# A nanobody against a Bacillota DNA glycosylase/AP lyase

The target was a DNA glycosylase/AP lyase H2TH DNA-binding domain-containing protein from Bacillota.

Target sequence: MLDKARSKIDPLSDKFDFEYFKSLYSEEEKKISIKEFLATKQRIPGLGNGVLQDILFIAKIHPRRKMGTLSKEEFFALYTCVKNTLKEMTDKGGRDTEKDLFGNNGGYCTKLSAKTINDPCKVCEGNIIKEAYMGGNIYYCPNCQKK

Starting nanobody, numbered sequentially and not by an antibody scheme: DVQLVESGGGLVQAGGSLRLSCAASGFTFRNDIMYWGRQAPGKGREWVSGIRAYTGKTAYASSVKGRFTISRDNAKNTLYLQMNNLKPEDTALYYCVKSLIDTFLSPEELLLASYWGQGTQVTVSS

A model of the two together, with the target as the first chain:
Amino acid sequence: MLDKARSKIDPLSDKFDFEYFKSLYSEEEKKISIKEFLATKQRIPGLGNGVLQDILFIAKIHPRRKMGTLSKEEFFALYTCVKNTLKEMTDKGGRDTEKDLFGNNGGYCTKLSAKTINDPCKVCEGNIIKEAYMGGNIYYCPNCQKK
Amino acid sequence: DVQLVESGGGLVQAGGSLRLSCAASGFTFRNDIMYWGRQAPGKGREWVSGIRAYTGKTAYASSVKGRFTISRDNAKNTLYLQMNNLKPEDTALYYCVKSLIDTFLSPEELLLASYWGQGTQVTVSS
Repeated sequence: MLDKARSKIDPLSDKFDFEYFKSLYSEEEKKISIKEFLATKQRIPGLGNGVLQDILFIAKIHPRRKMGTLSKEEFFALYTCVKNTLKEMTDKGGRDTEKDLFGNNGGYCTKLSAKTINDPCKVCEGNIIKEAYMGGNIYYCPNCQKK
Repeated sequence: DVQLVESGGGLVQAGGSLRLSCAASGFTFRNDIMYWGRQAPGKGREWVSGIRAYTGKTAYASSVKGRFTISRDNAKNTLYLQMNNLKPEDTALYYCVKSLIDTFLSPEELLLASYWGQGTQVTVSS
């Protein structure tokens, strides 16, 4: 008997492929936001609020965007950004907002965080928005991230 | 809707030049990484060149580096490919490609995480 809660695949594993990512999405998820999809029900273990900000910025998707509005190309892009961003963060010793065992900040330079909120968007030079959503802060560029 | 309309293809002798254009609409062109891709007869699609939105930084496939120049005109929502010293191996259908991700894509990712136009034919005779 499968224990679905304990058998969720780690996004850094080779077993977390596109077919697995697709299996996390069904008709029930069409009306939930991208943030809700990524950050709830332990669908993607270890994907926390600070990590998802950069994933969504790179994928050009607004955190409030409904899952059902993604084209198949956008859905694949989301998968790609989840894999590649988590791998880069791990390879670089964590986000620059975190400290390692020696007190050094991680080497991954966050694009959207409390550290960057006052900087212009690196793509369009517009203002980054910070707002409360789903028990935490979201940071996004309204010009670049399609709702 | 995203629309990418390529033009400027044609028949040219080896050693010649062509300039391709892509008229883009349905999105904020200046915010997106853009590419040229191509598909030679009997082969898969491959990337040719890319240009970043903000920095204008460019990248080229090794087979075209030094001969092709990608550029963009954000005021006209137009992407260009200047192709010089053309070779028969450059014969292909050339596509304008809009990235869905704010980073340069691997060749495999480009096939799936992007929108492709209909293409313009370039034929290089020996």

All structures and effects on binding described here were predicted by computation, and none was measured.

## The CDR3 flank and CDR1

The first round made the replacement L112→E in the binder's CDR3, where the leucine had rested against F76 on a target helix. The binder with L112→E was predicted to be a weaker hit than the parent sequence, at this point the starting design, and was set aside. It could not be placed on the target with confidence. A carboxylate is costly to strip of water and gains little from the face of a phenyl ring, so glutamate was probably a poor neighbour for F76.

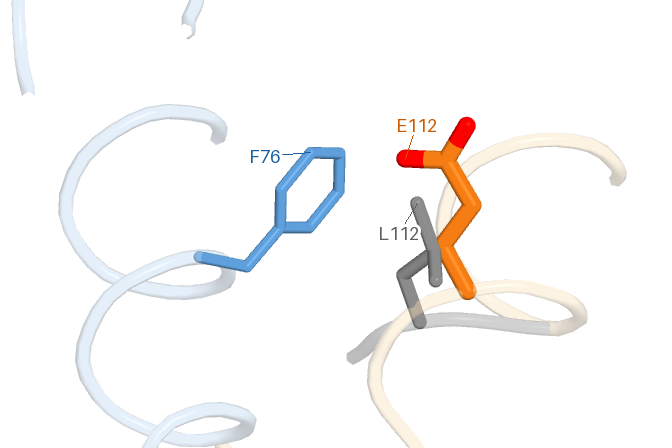
L112→E beside target F76, with the variant laid onto the earlier design's pose and, as in all close-ups, the old side chain gray, the new one orange and target residues blue. Throughout, dashed lines are the polar contacts of just the one model drawn; the discussion ignores those that don't recur across predictions.

The next round tried N31→L in CDR1, where the asparagine had touched V123 in a target loop. The predicted binding outcome, with the parent sequence as the point of comparison, was a large gain. The leucine kept the contact with V123 and extended it to the target's C124, N143 and C144, while a backbone hydrogen bond formed to K60. Valine and cysteine offer largely nonpolar surfaces, which a leucine could plausibly cover better than a short polar amide. N31→L was carried forward.

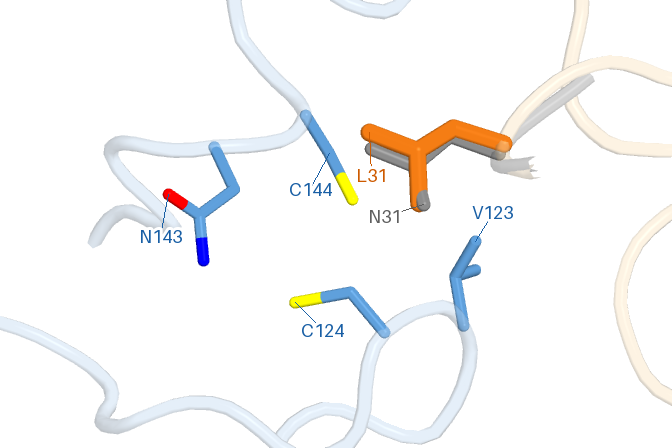
N31→L with target residues V123, C124, N143 and C144.

## CDR3 along the target helices

The replacement I101→V shortened a binder side chain that had lain against A77, T80 and C81 on the same target helix as F76. The variant's computed affinity probably rose above that of the parent sequence. The valine held on to A77 and C81, gave up T80 and reached I58 on another helix, and the binder's T103 also came into contact with I58. Removing one carbon while keeping a branched, nonpolar shape may have let the loop settle closer to I58. The valine joined the parent sequence.

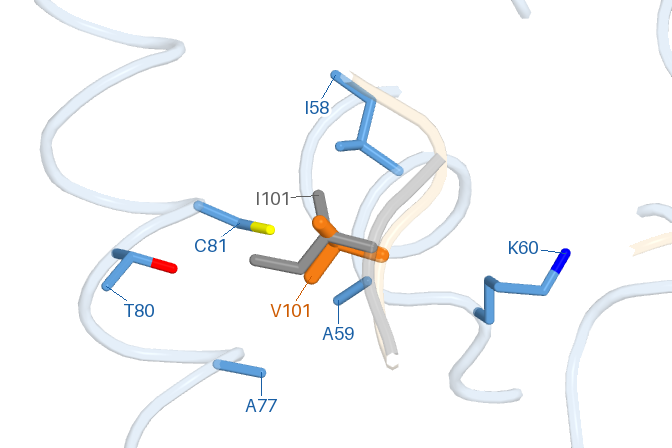
I101→V among target residues I58, A59, K60, A77, T80 and C81.

Farther along CDR3 came E109→D, at a glutamate that had lain across the target's T80 and made a hydrogen bond to N84. The E109→D variant was expected to show much weaker binding than the parent sequence, and the glutamate stayed. The aspartate touched F76 and T80, but the bond to N84 was gone. Since the charge was unchanged, the likely fault was reach: a side chain shorter by one methylene left its carboxylate beside an aromatic ring and away from its polar partner.

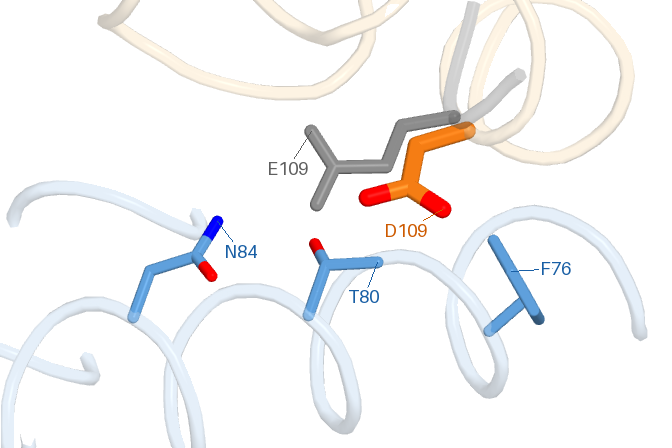
E109→D with target residues F76, T80 and N84.

The following round tested T103→M, at the CDR3 threonine that had recently come to lean on the target's I58. The binder with T103→M was modelled as a hit comparable to the parent sequence, which remained unchanged. The longer methionine touched N84 as well as I58. The position evidently had room for it, but the added contact may have done no more than repay the cost of ordering a flexible side chain.

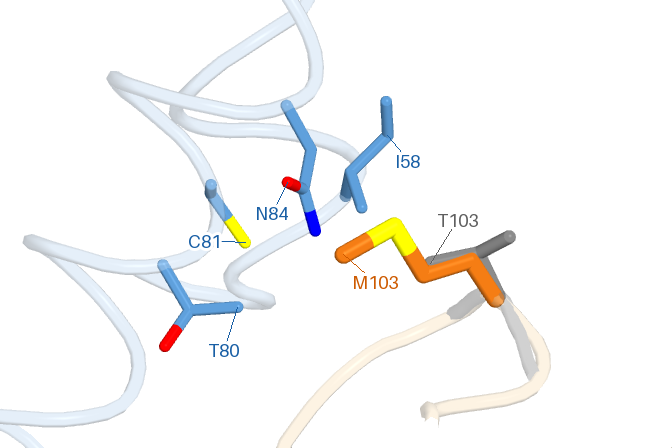
T103→M near target residues I58, T80, C81 and N84.

One round combined E109→L, L112→R and S114→Y in CDR3. In the parent sequence, E109 had engaged the target's T80 and N84, L112 had met F76, and S114 had only grazed E73. Against that parent, the computed binding outcome was a heavy loss, and the set was dropped. No reliable binding arrangement emerged. Leucine could not supply the hydrogen bond to N84, which made E109→L a reasonable suspect after the aspartate result, but the effects of the three replacements could not be separated.

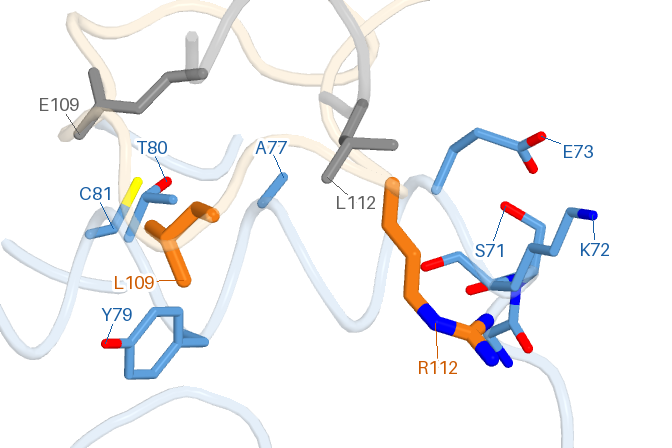
E109→L and L112→R, with the variant laid onto the earlier design's pose, near target residues L70, S71, K72, E73, A77, Y79, T80 and C81.

Position 112 was then changed alone by L112→Y, putting an aromatic ring where leucine had met the target's F76. The variant's predicted affinity probably stayed level with that of the parent sequence, and leucine was retained. The tyrosine also lay against F76 and found no further partner. The site seemed to accept either an aliphatic or an aromatic surface, with no evident reward for pairing two rings.

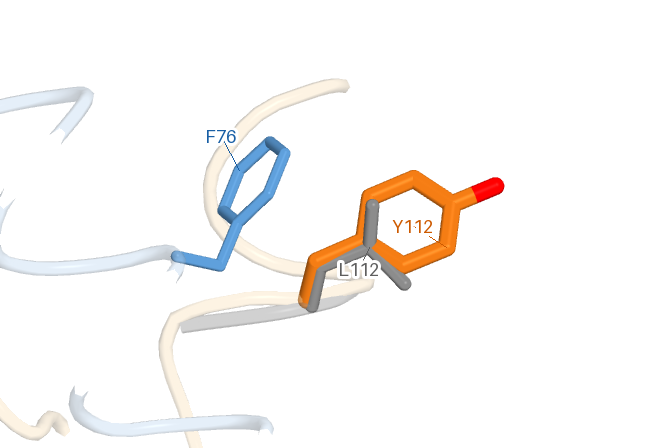
L112→Y beside target F76.

The replacement L100→I exchanged one isomer for another at a CDR3 position that had nestled against the target's helical E73 and E74. The L100→I variant was predicted to bind far more weakly than the parent sequence and was discarded. Its position on the target was left uncertain. The two residues have the same size and similar hydrophobicity, so shape was the likely difference. Isoleucine branches right next to the backbone, which could have disturbed either the loop's conformation or its fit against the nonpolar stems of the glutamates.

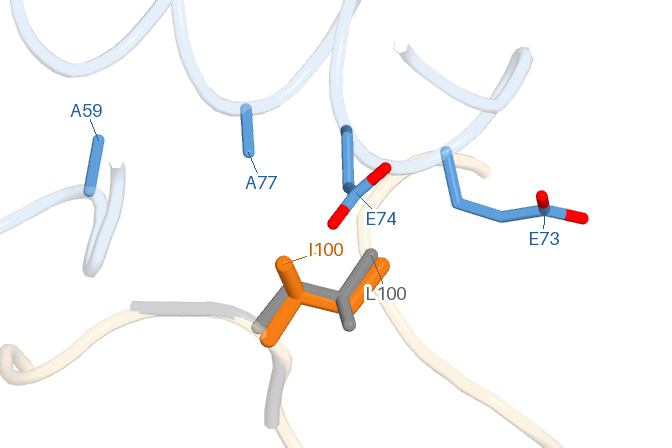
L100→I with target residues A59, E73, E74 and A77.

The same leucine, still in contact with the target's E73 and E74, next underwent L100→Y. The binder with L100→Y was computed to be a much weaker hit than the parent sequence, so L100 remained. Again no dependable pose was found. A tyrosine hydroxyl can in principle bond to a glutamate, but the long, rigid ring may not have fitted. Together with the isoleucine result, this suggested a site that selected closely for leucine's shape.

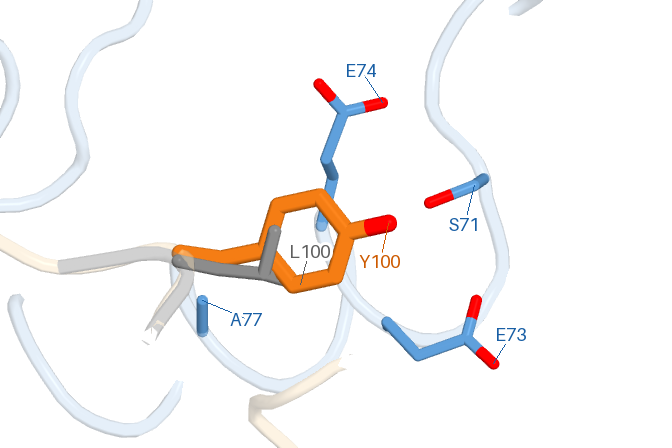
L100→Y with target residues S71, E73, E74 and A77.

## CDR1 and CDR2 at the target loops

In CDR2, A53→Y enlarged a binder residue that had made no consistent contact with the target. The modelled binding outcome relative to the parent sequence was a loss, and the alanine was kept. The tyrosine reached the target's V123, but the binder's L31 lost its contact with C144. The ring may have crowded a patch that L31 already covered well, gaining a contact of its own at the expense of a more useful one.

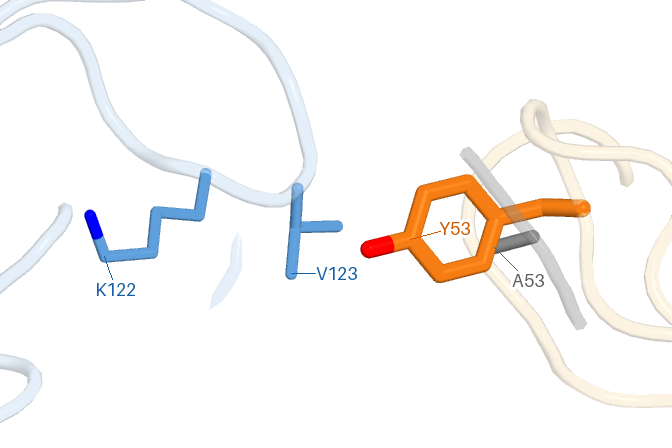
A53→Y near target residues K122 and V123.

The replacement D32→G removed the side chain of a CDR1 aspartate that had formed a salt bridge with K60, in a target loop. The variant's predicted affinity probably sank far below that of the parent sequence, and it was not taken further. The complex no longer had a well-defined arrangement. Glycine offered nothing to pair with the lysine's positive charge, and its flexibility may also have loosened the backbone next to L31.

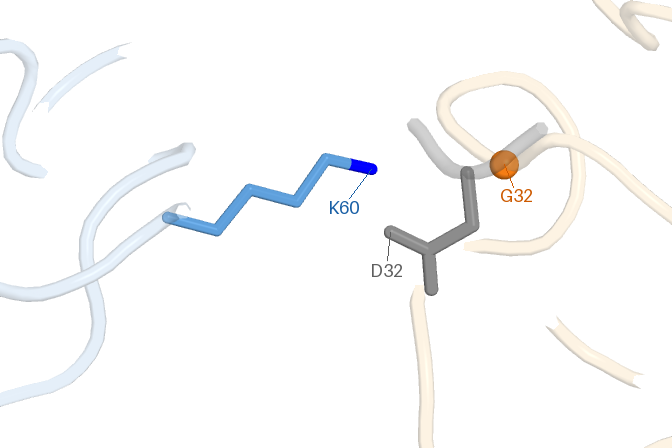
D32→G with target K60.

## Contacting and non-contacting positions across the CDRs

Back in CDR3, F104→W altered a binder phenylalanine that had no persistent partner on the target. The F104→W variant was expected to show stronger binding than the parent sequence, and it became the new parent. The tryptophan made no lasting contact with the target either, so the contacts did not explain the gain. The larger ring might have steadied CDR3 from within the nanobody, although this was only conjecture.

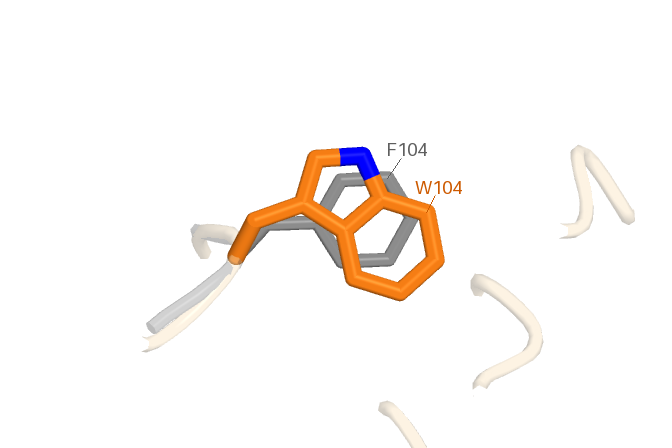
F104→W, with no target residue close enough to be drawn.

Another round returned to the CDR1 aspartate paired with the target's K60, this time with D32→P. The binder with D32→P was predicted to be a far weaker hit than the parent sequence and was rejected. It yielded no trustworthy pose. Proline restricts the backbone whereas glycine frees it, yet the two fared alike. The simplest inference was that both suffered from losing the salt bridge, though either could also have distorted the loop.

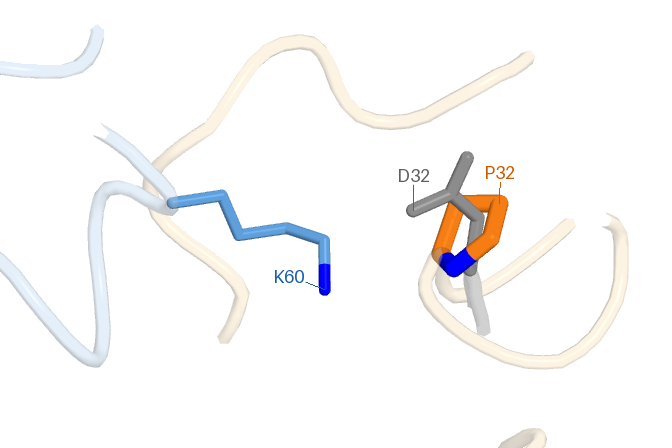
D32→P near target K60, with the variant laid onto the earlier design's pose.

The replacement E109→W put a bulky ring in place of the CDR3 glutamate that had touched the target's T80 and bonded to N84. Compared with the parent sequence, the computed binding outcome was a steep loss, and E109 was again retained. How this variant would sit on the target was unresolved. Tryptophan had ample length but no carboxylate, while aspartate had offered the carboxylate without the length. The site appeared to need both, presumably to maintain the hydrogen bond to N84.

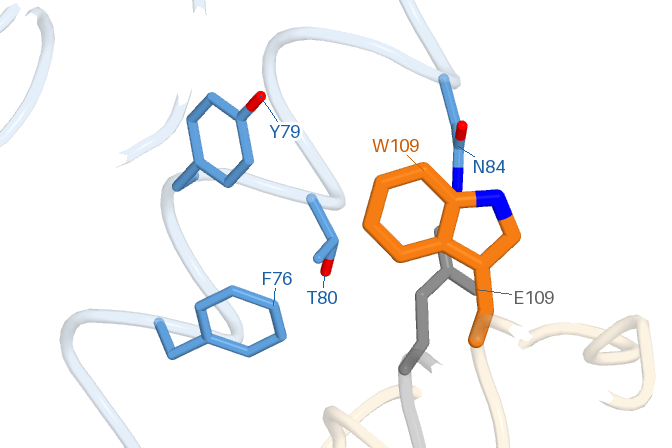
E109→W with target residues F76, Y79, T80 and N84.

The next round brought together Y54→G in CDR2 with T103→M and L112→R in CDR3. In the parent sequence, Y54 had lain against the target's V123 and E125 and made a hydrogen bond to E125, while T103 had touched I58 and L112 had touched F76. The variant's modelled affinity probably rose above that of the parent, and all three replacements were kept. G54 only brushed K122 and V123, M103 spanned I58 and N84, and R112 lay against both F18 and F76.

Arginine's long stem and flat, positive head can suit aromatic rings, which might explain why it was accommodated where glutamate was not. Its presence here also suggested that it had not been solely responsible for the loss in the earlier combination. Even so, no single replacement could be credited: T103→M alone had been neutral in an earlier parent, and the other two were never tested separately.

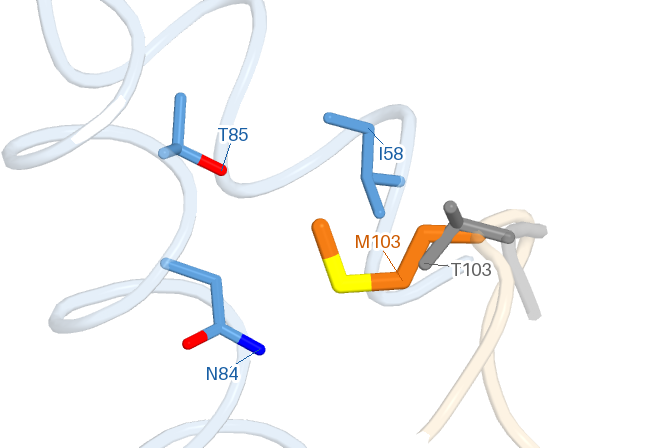
T103→M with target residues I58, N84 and T85.

## The assembled interface

The best design overall carried N31→L, Y54→G, I101→V, T103→M, F104→W and L112→R. It was predicted to bind far better than the starting nanobody, and its interface was modelled with confidence.

Final sequence: DVQLVESGGGLVQAGGSLRLSCAASGFTFRLDIMYWGRQAPGKGREWVSGIRAGTGKTAYASSVKGRFTISRDNAKNTLYLQMNNLKPEDTALYYCVKSLVDMWLSPEELLRASYWGQGTQVTVSS

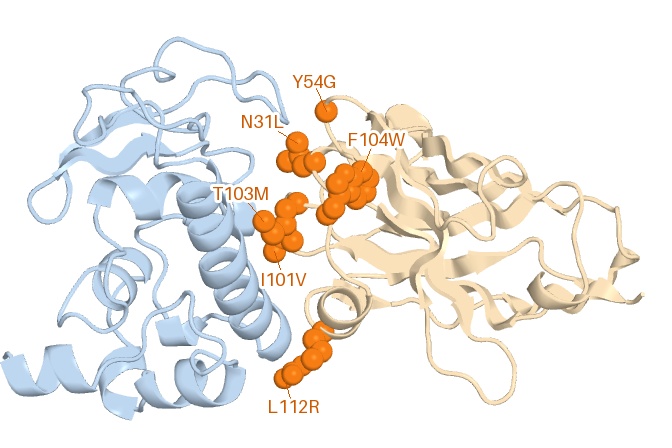
The whole final complex, with the target pale blue, the binder pale orange and the side chains that differ from the start shown as orange spheres.

## What the predictions favored at this target

At the target's loops, the predictions favored a leucine at binder position 31 to cover V123, C124, N143 and C144, beside an aspartate at 32 to pair with K60. Position 53 was better left small, and the tyrosine at 54 was dispensable, at least alongside the replacements that accompanied its removal.

Along the helices, they favored leucine at binder position 100 against the target's E73, E74 and A77, a compact valine at 101 among I58, A77 and C81, and a full-length glutamate at 109 to reach N84. The binder's D102 made a backbone-to-backbone hydrogen bond with I58, A113 met F76 and A77, and Y115 met E73, but none of these was varied. There was more latitude at 103, which took threonine or methionine, and at 112, where leucine, tyrosine or, in combination, arginine could lie against F76. Tryptophan was preferred at 104 without any steady target contact.

The replacements to avoid, on these predictions, were those that removed the carboxylate at 32, shortened or replaced the glutamate at 109, changed the shape of the leucine at 100, added bulk at 53 or put a negative charge at 112 beside the target's F76.